Designing an antibody Fv against a bacterial DUF3108 protein

How does an antibody grip a surface where hydrophobic and charged side chains lie side by side? This site on a bacterial DUF3108 domain-containing protein mixes tyrosine, valine and leucine with lysine, arginine and glutamate across its strands and neighbouring loops. Covering it displaces water, and any polar group that becomes buried needs a new partner.

The target sequence is: MKYCWTITMVLTLASTLVWAQAKDFGDEPLYDFVCGYYQVIGRLPDSDQLYSGKVEFKLSGNQLEVVRLIGKHRVKGIGRIETATPDKIKVLRVHFRSKDKDYEATYLIGSDLDNHGRLTGYVYLKGGGTKAPGLEALFIEQKGVEGIPRR

The starting Fv is: VH: EVQLVESGGGLVQPGGSLRLSCAASGFTFSSYDMNWVRQAPGKGLEWVSYIDKNGLNIYYADSVKGRFTISRDNAKNSLYLQMNSLRAEDTAVYYCARDQILREDYFLTGGMDYWGQGTLVTVSS VL: DIVMTQSPLSLPVTPGEPASISCRSSQSLLDSHGYSLLDWYLQKPGQSPQLLIYLASNRYSGVPDRFSGSGSGTDFTLKISRVEAEDVGVYYCMQTYDGQTFGQGTRLEIK

Structure prediction before any mutation:
Amino acid sequence: MKYCWTITMVLTLASTLVWAQAKDFGDEPLYDFVCGYYQVIGRLPDSDQLYSGKVEFKLSGNQLEVVRLIGKHRVKGIGRIETATPDKIKVLRVHFRSKDKDYEATYLIGSDLDNHGRLTGYVYLKGGGTKAPGLEALFIEQKGVEGIPRR
Amino acid sequence: EVQLVESGGGLVQPGGSLRLSCAASGFTFSSYDMNWVRQAPGKGLEWVSYIDKNGLNIYYADSVKGRFTISRDNAKNSLYLQMNSLRAEDTAVYYCARDQILREDYFLTGGMDYWGQGTLVTVSS
Amino acid sequence: DIVMTQSPLSLPVTPGEPASISCRSSQSLLDSHGYSLLDWYLQKPGQSPQLLIYLASNRYSGVPDRFSGSGSGTDFTLKISRVEAEDVGVYYCMQTYDGQTFGQGTRLEIK
């Protein structure tokens, strides 16, 4: 996509001196910050049904791979850091499909008192029609350490 | 010693209802996720339903969804399966089974390490 | 939905000889950390199932070391190095990657 941008970076307005990936250089710290394993507590859209489980965000190329494990149900998704209008706040946008329904989750990116990731957000069915969005809170267990669970 | 004892099986007509119970002892029941698994006479194993330790996450096989309801009472160390709108194909031995806890792992499931002896449900006119 | 296919469905064995049972899934059971989410169970005649192997290759407590599990992703094998008379019964694989699905079973019997 931007294969020529390193060739033209010194002479064009298109990209950086090195190159532009799908995420810009300003988002790299946010991707680093959100990656890891989380415990999730949530409520489904248009429902009073609560759930809990685990979510992983893992950087893969220019976006996040997302794995959600709620009970025995495993779901894969894709996440990106995006700018939410109108407030121009950086958010984590996640898309996933579960039980033949497509969902979009938008998380505010925060931290706890120990500077660990904490995400809170809303979950919508894609295609509109959601009256009461789902809610999720994600609490990081351990950032960036593969195969070493904390429990 | 870990024990799981199912009860409540019997003969019921199609369209009827039956409630199975599983009494747990010898372990901290409230720490374990639980399952129902069934086996039609002369056939293989079929997973039926799952409930997590807090009763928050519940999952059903498509063949029973909408007809069966799993529940648990951690104060009574008991697991339940309410079966409604029973069909001939629901005839089976029903087992309750405990999930193994893999304490060092965060996305792992450890299989069902203890099973009851089963209770027979026969749906026949 | 993940389909689990076992072969053979019937396995006559002479005592003292090895046995091998295959299990294949319709999609990869490999999680993001390299674990294959597959278990093996044995149901002896007239008994409840018992766990033999979890996570493709880990023997459950008390299972004799003549049982071993191997494979990754979609193709898995249970091996018994020397079959004993007490090993007769039906062997099931089960995926735990998404939901839980048993294979059809492999009946091991003494010739």
């Amino acid at each position: 996509m931007k294969y020529c941008w390193t060739i033209t970076m010194v002479l064009t307005l298109a990209s950086t001196l090195v190159w532009a990936q799908a995420k810009d250089f300003g988002d790299e710290p946010l991707y680093d910050f959100v990656c890891g394993y989380y415990q999730v507590i949530g409520r489904l859209p248009d429902s009073d049904q609560l759930y809990s489980g685990k979510v992983e965000f893992k950087l893969s190329g220019n976006q996040l791979e997302v794995v959600r494990l709620i009970g025995k149900h495993r779901v894969k998704g894709i996440g990106r850091i995006e700018t939410a209008t109108p407030d121009k706040i950086k958010v984590l946008r996640v898309h996933f499909r579960s039980k033949d329904k497509d969902y979009e989750a938008t998380y505010l990116i925060g931290s706890d008192l120990d500077n660990h990731g904490r995400l809170t957000g809303y979950v919508y069915l894609k295609g509109g029609g959601t009256k009461a969005p789902g809610l999720e809170a994600l609490f990081i267990e351990q950032k960036g350490v593969e195969g070493i669970p904390r429990r | 010693e870990v024990q799981l004892v199912e009860s409540g099986g019997g003969l019921v007509q199609p369209g009827g209802s039956l409630r199975l119970s599983c009494a747990a002892s010898g372990f901290t029941f409230s720490s374990y996720d639980m399952n129902w698994v069934r086996q039609a006479p002369g056939k293989g194993l079929e997973w039926v339903s799952y409930i997590d330790k807090n009763g928050l996450n519940i999952y059903y096989a498509d063949s029973v969804k909408g007809r069966f309801t799993i529940s648990r009472d951690n104060a009574k160390n008991s697991l339940y399966l309410q079966m409604n709108s029973l069909r001939a194909e629901d005839t089976a031995v029903y087992y309750c089974a405990r999930d193994q806890i893999l304490r060092e792992d965060y996305f792992l499931t450890g299989g069902m390490d203890y099973w009851g002896q089963g209770t027979l449900v026969t749906v026949s006119s | 939905d993940i389909v689990m296919t076992q072969s053979p469905l019937s396995l006559p064995v002479t005592p003292g000889e090895p046995a091998s049972i295959s299990c294949r899934s319709s999609q990869s059971l490999l999680d993001s950390h390299g674990y294959s989410l597959l278990d093996w169970y044995l149901q002896k005649p007239g008994q409840s199932p018992q766990l033999l192997i979890y996570l493709a290759s880990n023997r459950y407590s008390g299972v004799p070391d003549r049982f071993s599990g191997s494979g990754s992703g979609t193709d898995f094998t249970l091996k018994i190095s020397r079959v004993e008379a007490e090993d007769v019964g039906v062997y099931y694989c089960m995926q735990t990657y998404d939901g839980q699905t048993f294979g059809q079973g492999t009946r091991l019997e003494i010739k």

All structures and binding effects described here are computed, not measured. Numbering runs sequentially along each chain rather than following an antibody scheme. Binder residues are marked VH or VL, and unmarked residues belong to the target. Each variant is built on the reference, the best design so far, and compared with it.

1. What happens to affinity when VH Y106->F is introduced in CDR-H3, where the tyrosine only grazes target K54 and E146? Predicted affinity holds about steady, and the starting design remains the reference. The phenylalanine brushes the same residues plus G147 and I148. With so little contact either way, the hydroxyl appears to matter little in this setting.

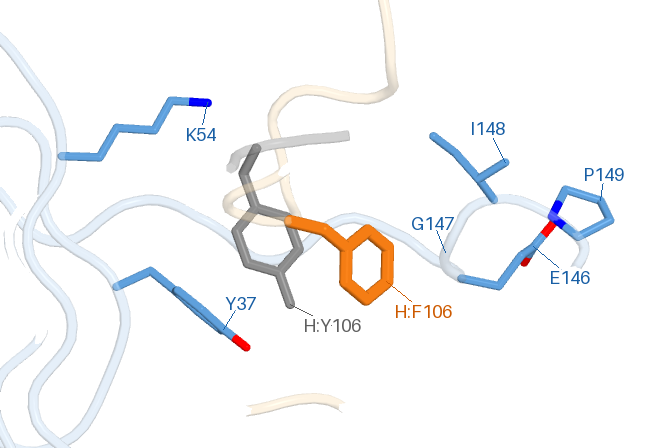
VH Y106->F is shown near target K54, E146, G147 and I148, with the old side chain gray, the new one orange and target residues blue. Throughout, dashed lines are the polar contacts of just the one model drawn; some don't hold up in repeat predictions, and the text doesn't count them.

2. Would VH D105->L with VL L37->E be considered an affinity-maturing change? The CDR-H3 aspartate lightly touches target K54, and the CDR-L1 leucine just reaches R74. No, the pair erodes predicted affinity and is dropped. The pose shifts, with VH L105 against I148 and VL E37 in a salt bridge with R74. That bridge may not repay the cost of dehydrating the glutamate, although either mutation could be responsible.

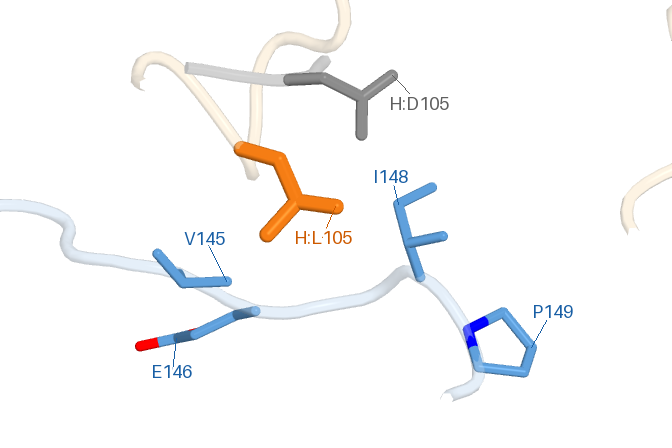
VH D105->L is shown with target V145, E146, I148 and P149.

3. Are VH F107->Y and VL D98->E predicted to leave the target more firmly held than it is by the reference? The CDR-H3 phenylalanine lies against target Y37, K54, V55, E56 and L69, while the CDR-L3 aspartate hydrogen-bonds to H73 and the R74 backbone. No, the target is predicted to be held far less firmly, and the reference stands. The model finds no reliable arrangement for the complex, so there are no new contacts to interpret. An added hydroxyl or a longer acid might disturb a close fit, but neither is tested alone.

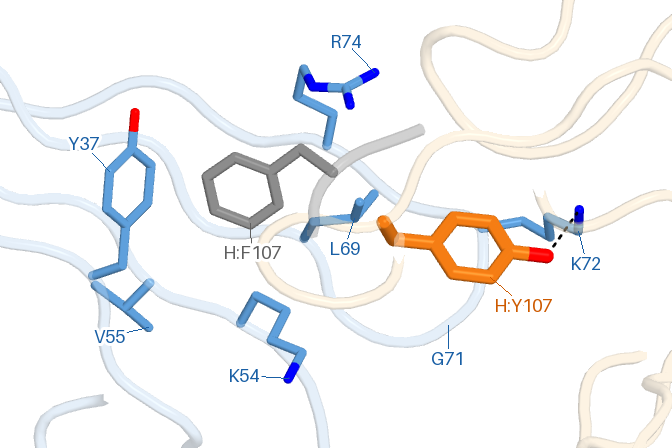
VH F107->Y is shown with target Y37, K54, V55, L69 and R74.

4. What verdict would you give VL S32->R with VL H33->S in CDR-L1? The serine hydrogen-bonds to target E56, and the histidine rests on Y37 and hydrogen-bonds to it. Neutral: predicted binding is essentially flat, and the pair is not kept. VL R32 forms a salt bridge with E56 but sits near the positive K58, while VL S33 has no lasting contact. Repulsion and the lost hold on Y37 plausibly cancel the new attraction.

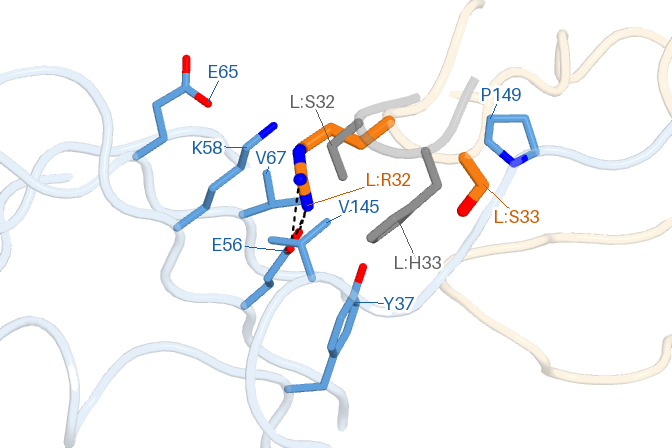
VL S32->R and VL H33->S are shown with target Y37, E56 and K58.

5. How would you characterise VH F107->L on its own? The ring covers target Y37, K54, V55, E56 and L69, and the residue's backbone hydrogen-bonds to R74. Favourable: predicted binding improves, and this variant becomes the reference. Leucine trades V55 for V67 and keeps the other contacts, while nearby VH T109 now meets L69 and hydrogen-bonds to R74. A smaller, branched side chain probably fits this aliphatic patch better and lets the loop settle.

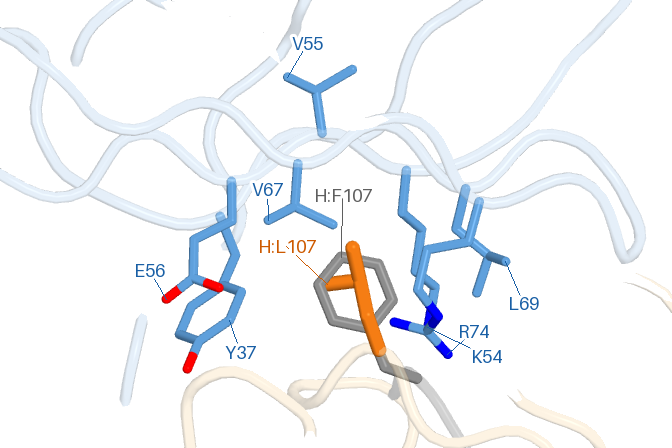
VH F107->L is shown with target Y37, K54, V55, E56, V67, L69 and R74.

6. Is the variant with VH D105->Y and VH Y106->F expected to be a stronger binder than the reference? Both old residues now skim target Y37, and the aspartate also brushes E141. Yes, it is predicted to be stronger, and both mutations are carried forward. In a shifted pose, VH Y105 hydrogen-bonds to Y37 and lies against it and P149. VH F106 nestles among Y37, Y38, Q39, K54, E141 and I148, its backbone hydrogen-bonding to K54 and G147, and VH R103 gains a salt bridge with E146. Since VH Y106->F was neutral earlier, its new fit may depend on the changed neighbours at VH 105 or 107.

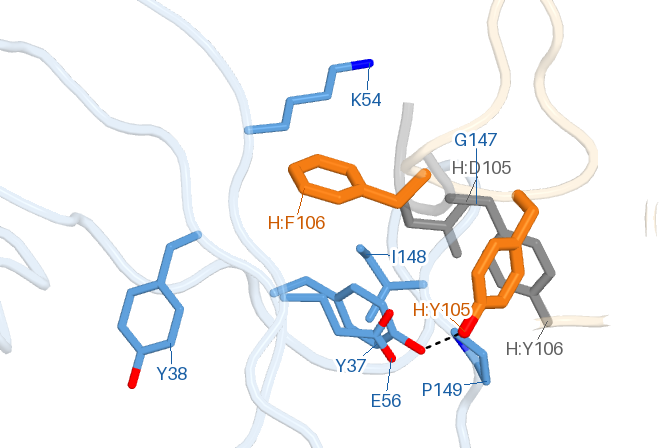
VH D105->Y and VH Y106->F are shown with target Y37, Y38, K54, G147, I148 and P149.

7. What happens to affinity when VH Y50->E replaces the CDR-H2 ring that rests on target G71 and K72? Computed affinity falls, so the tyrosine stays. The glutamate touches K72 and hydrogen-bonds to its backbone, but forms no salt bridge and leaves G71. The VH R103 bridge to E146 also disappears. A broad ring seems to cover this turn better than an acid, despite the nearby lysine.

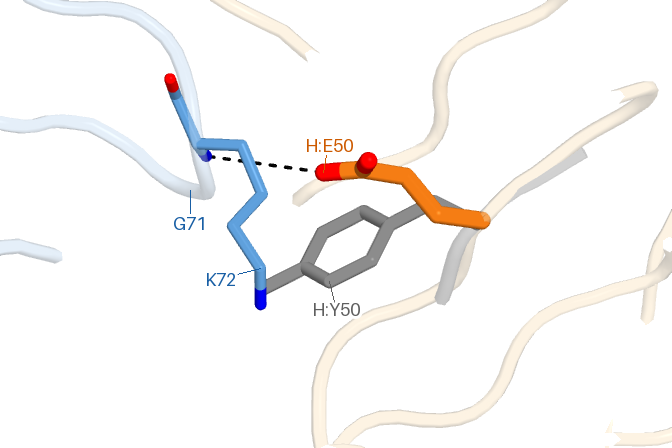
VH Y50->E is shown with target G71 and K72.

8. Would VH F106->D with VL D98->E count as affinity maturation? The phenylalanine fills the niche around target Y37, K54, E141 and I148, and the aspartate hydrogen-bonds to H73 and the R74 backbone. No, modelled affinity erodes, and neither mutation is kept. The pose shifts, and VL E98 preserves both hydrogen bonds, whereas VH D106 retains only contact with Y37 and the backbone bond to K54. Losing the ring is therefore the likelier cause.

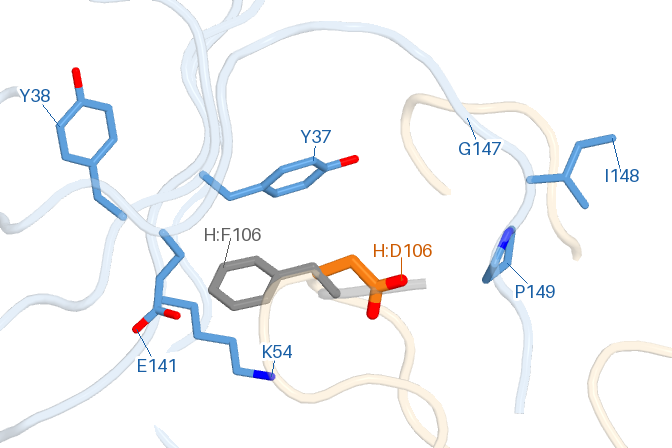
VH F106->D is shown with target Y37, Y38, K54, E141 and I148.

9. Is the target expected to be held more firmly after VH Y105->E and VH F106->D? The tyrosine engages target Y37 and P149, and the phenylalanine spans from Y37 and K54 to I148. No, the predicted hold is less firm, and the reference is unchanged. VH E105 lies against K143, while VH D106 makes only glancing contact with Y37, V145 and G147. Adjacent acids probably favour water over the surface that the rings covered.

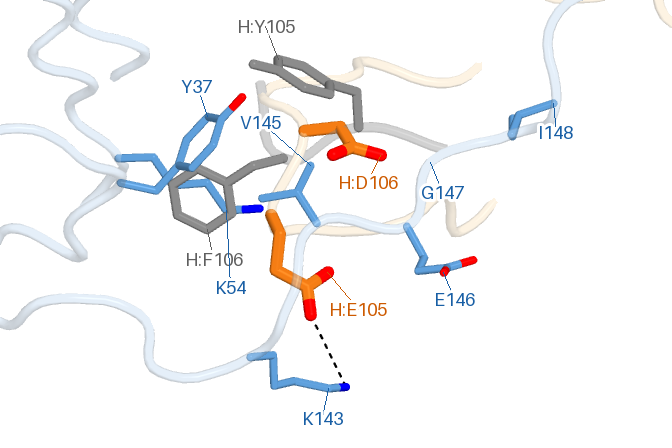
VH Y105->E and VH F106->D are shown with target Y37, K143, V145 and G147.

10. What verdict would you give VL Q100->E, at a CDR-L3 glutamine that leans on target K72? Neutral: computed binding is about flat, and the glutamine stays. The glutamate adds a salt bridge with K72, while VL H33 loses its contact and hydrogen bond with E56. That loss may offset the gain, and K72 already has an acidic partner in VH D99, so another may add little.

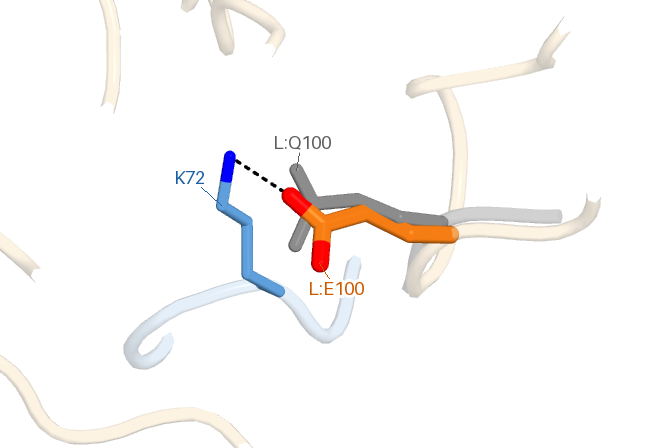
VL Q100->E is shown with target K72.

11. How would you characterise VH Y50->R with VH Y59->D? Both CDR-H2 tyrosines cover target G71 and K72, and VH Y59 also meets H73 and hydrogen-bonds to the I70 backbone. Unfavourable: predicted binding suffers, and both tyrosines stay. VH R50 still reaches G71 and K72, but VH D59 engages only H73, which it hydrogen-bonds. Farther away, VH F106 lets go of G147 and I148. Reduced aromatic cover of the turn is a plausible cause, though the two mutations cannot be separated.

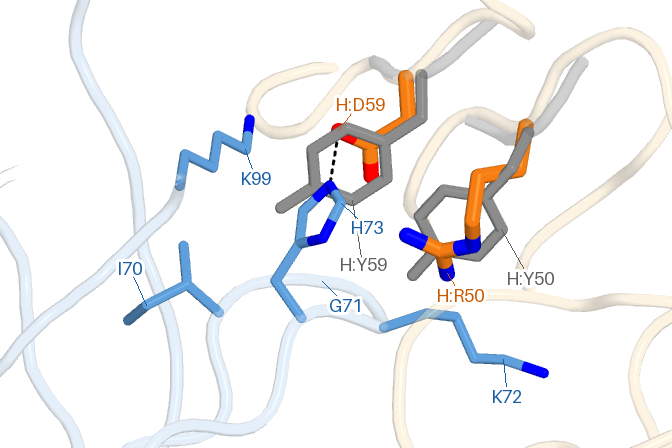
VH Y50->R and VH Y59->D are shown with target I70, G71, K72 and H73.

12. Is the variant with VH Y105->H and VL L37->F predicted to be a stronger binder than the reference? The tyrosine contacts target Y37 and P149 and hydrogen-bonds to Y37, while the leucine hardly reaches R74. Yes, it is modelled as stronger and becomes the reference. VH H105 keeps both interactions with Y37 but gives up P149, and VL F37 lies against R74. Aromatic rings pair well with arginine's flat, positive end, which may explain the gain, although the histidine could also contribute.

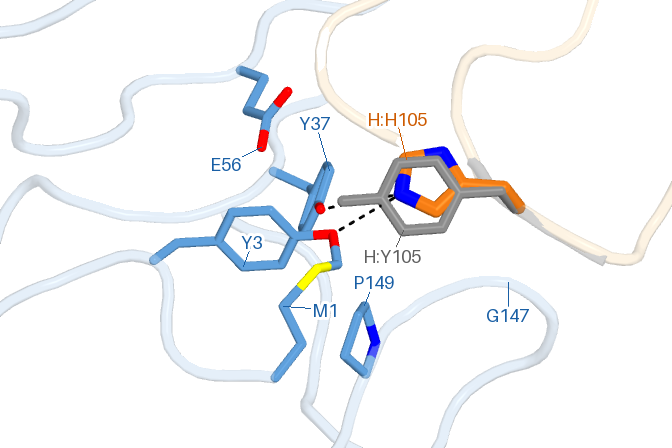
VH Y105->H is shown with target Y37, E56, G147 and P149.

13. What happens to affinity when VH F106->D is introduced alone, removing the ring seated among target Y37, Y38, Q39, K54, E141 and I148? Predicted affinity falls, and the phenylalanine is retained. The aspartate still touches Y37, K54 and E141 and gains a salt bridge with R150, but the backbone hydrogen bonds to K54 and G147 are gone. Lost packing and repulsion from nearby E141 probably outweigh the bridge. This mutation may thus also account for part of the decline in variants 8 and 9.

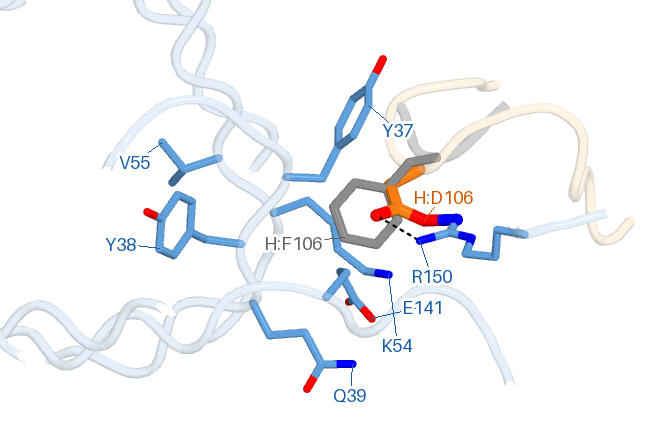
VH F106->D is shown with target Y37, K54, E141 and R150.

14. Would VH H105->E with VL D98->Y be an affinity-maturing change? The histidine hydrogen-bonds to target Y37, and the aspartate to H73 and the R74 backbone. No, expected affinity erodes, and the pair is dropped. VH E105 leaves Y37 for I148, and VL Y98 rests on H73 and R74 without hydrogen-bonding. Each position trades specific polar bonds for simple contact, so either could cause the decline.

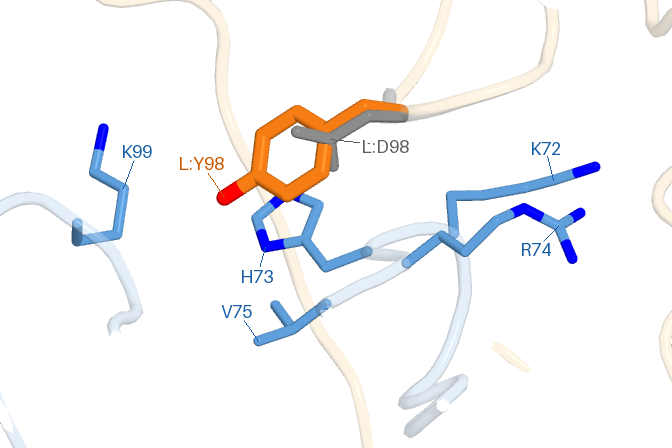
VL D98->Y is shown with target K72, H73 and R74.

15. Does VL F37->K, which replaces the ring lying against target R74, give a firmer predicted hold on the target? No, the target is predicted to be bound far less firmly, and the reference stands. The lysine finds no stable partner, and CDR-H3 loses the VH R103 bridge to E146 and the VH F106 backbone bond to G147. Removing the ring and placing a positive charge near R74 probably unsettles the wider interface.

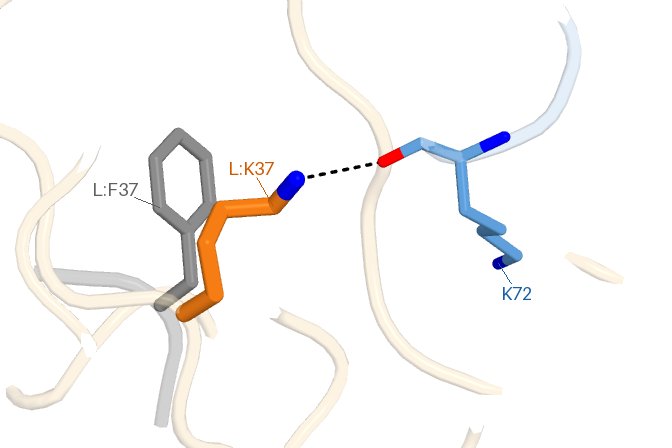
VL F37->K is shown with target K72, with the old binder laid onto the new pose.

The best design overall is variant 12, which is predicted to bind far better than the starting Fv and has a confidently modelled interface. Relative to the start, it carries VH D105->H, VH Y106->F, VH F107->L and VL L37->F.

Its sequence is: VH: EVQLVESGGGLVQPGGSLRLSCAASGFTFSSYDMNWVRQAPGKGLEWVSYIDKNGLNIYYADSVKGRFTISRDNAKNSLYLQMNSLRAEDTAVYYCARDQILREHFLLTGGMDYWGQGTLVTVSS VL: DIVMTQSPLSLPVTPGEPASISCRSSQSLLDSHGYSFLDWYLQKPGQSPQLLIYLASNRYSGVPDRFSGSGSGTDFTLKISRVEAEDVGVYYCMQTYDGQTFGQGTRLEIK

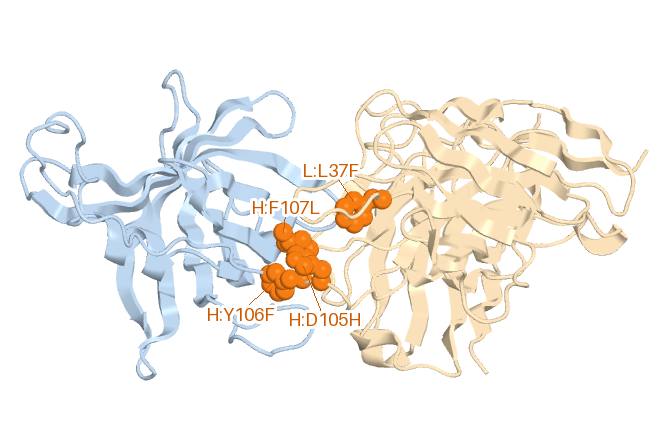
The whole final complex is shown with the target pale blue, the binder pale orange and the side chains that differ from the start as orange spheres.

What does this target want from a binder? The predictions favour a largely uncharged CDR-H3 tip: histidine or tyrosine at VH 105 to hydrogen-bond with target Y37, phenylalanine at VH 106 between the strands and I148, and leucine at VH 107 over V67 and L69. These positions appear to cooperate, since the phenylalanine brings no predicted gain by itself. Aromatic side chains are also favoured at VL 37 against R74, and at VH 50 and 59 over the turn around G71. Polar support comes from VH D99 with K72, VH R103 with E146, VH T109 with R74, and VL D98 with H73 and the R74 backbone.

The predictions argue most directly against lysine at VL 37, aspartate at VH 106 and glutamate at VH 50. Glutamate at VH 105 or VL 37, aspartate at VH 59, tyrosine at VH 107 and replacements of VL D98 are also suspect, but appear only alongside other mutations. Although the site is rich in charge, no variant whose mutated side chain makes a new salt bridge improves predicted binding. The models favour close-fitting rings and hydrophobic side chains that preserve the main polar contacts.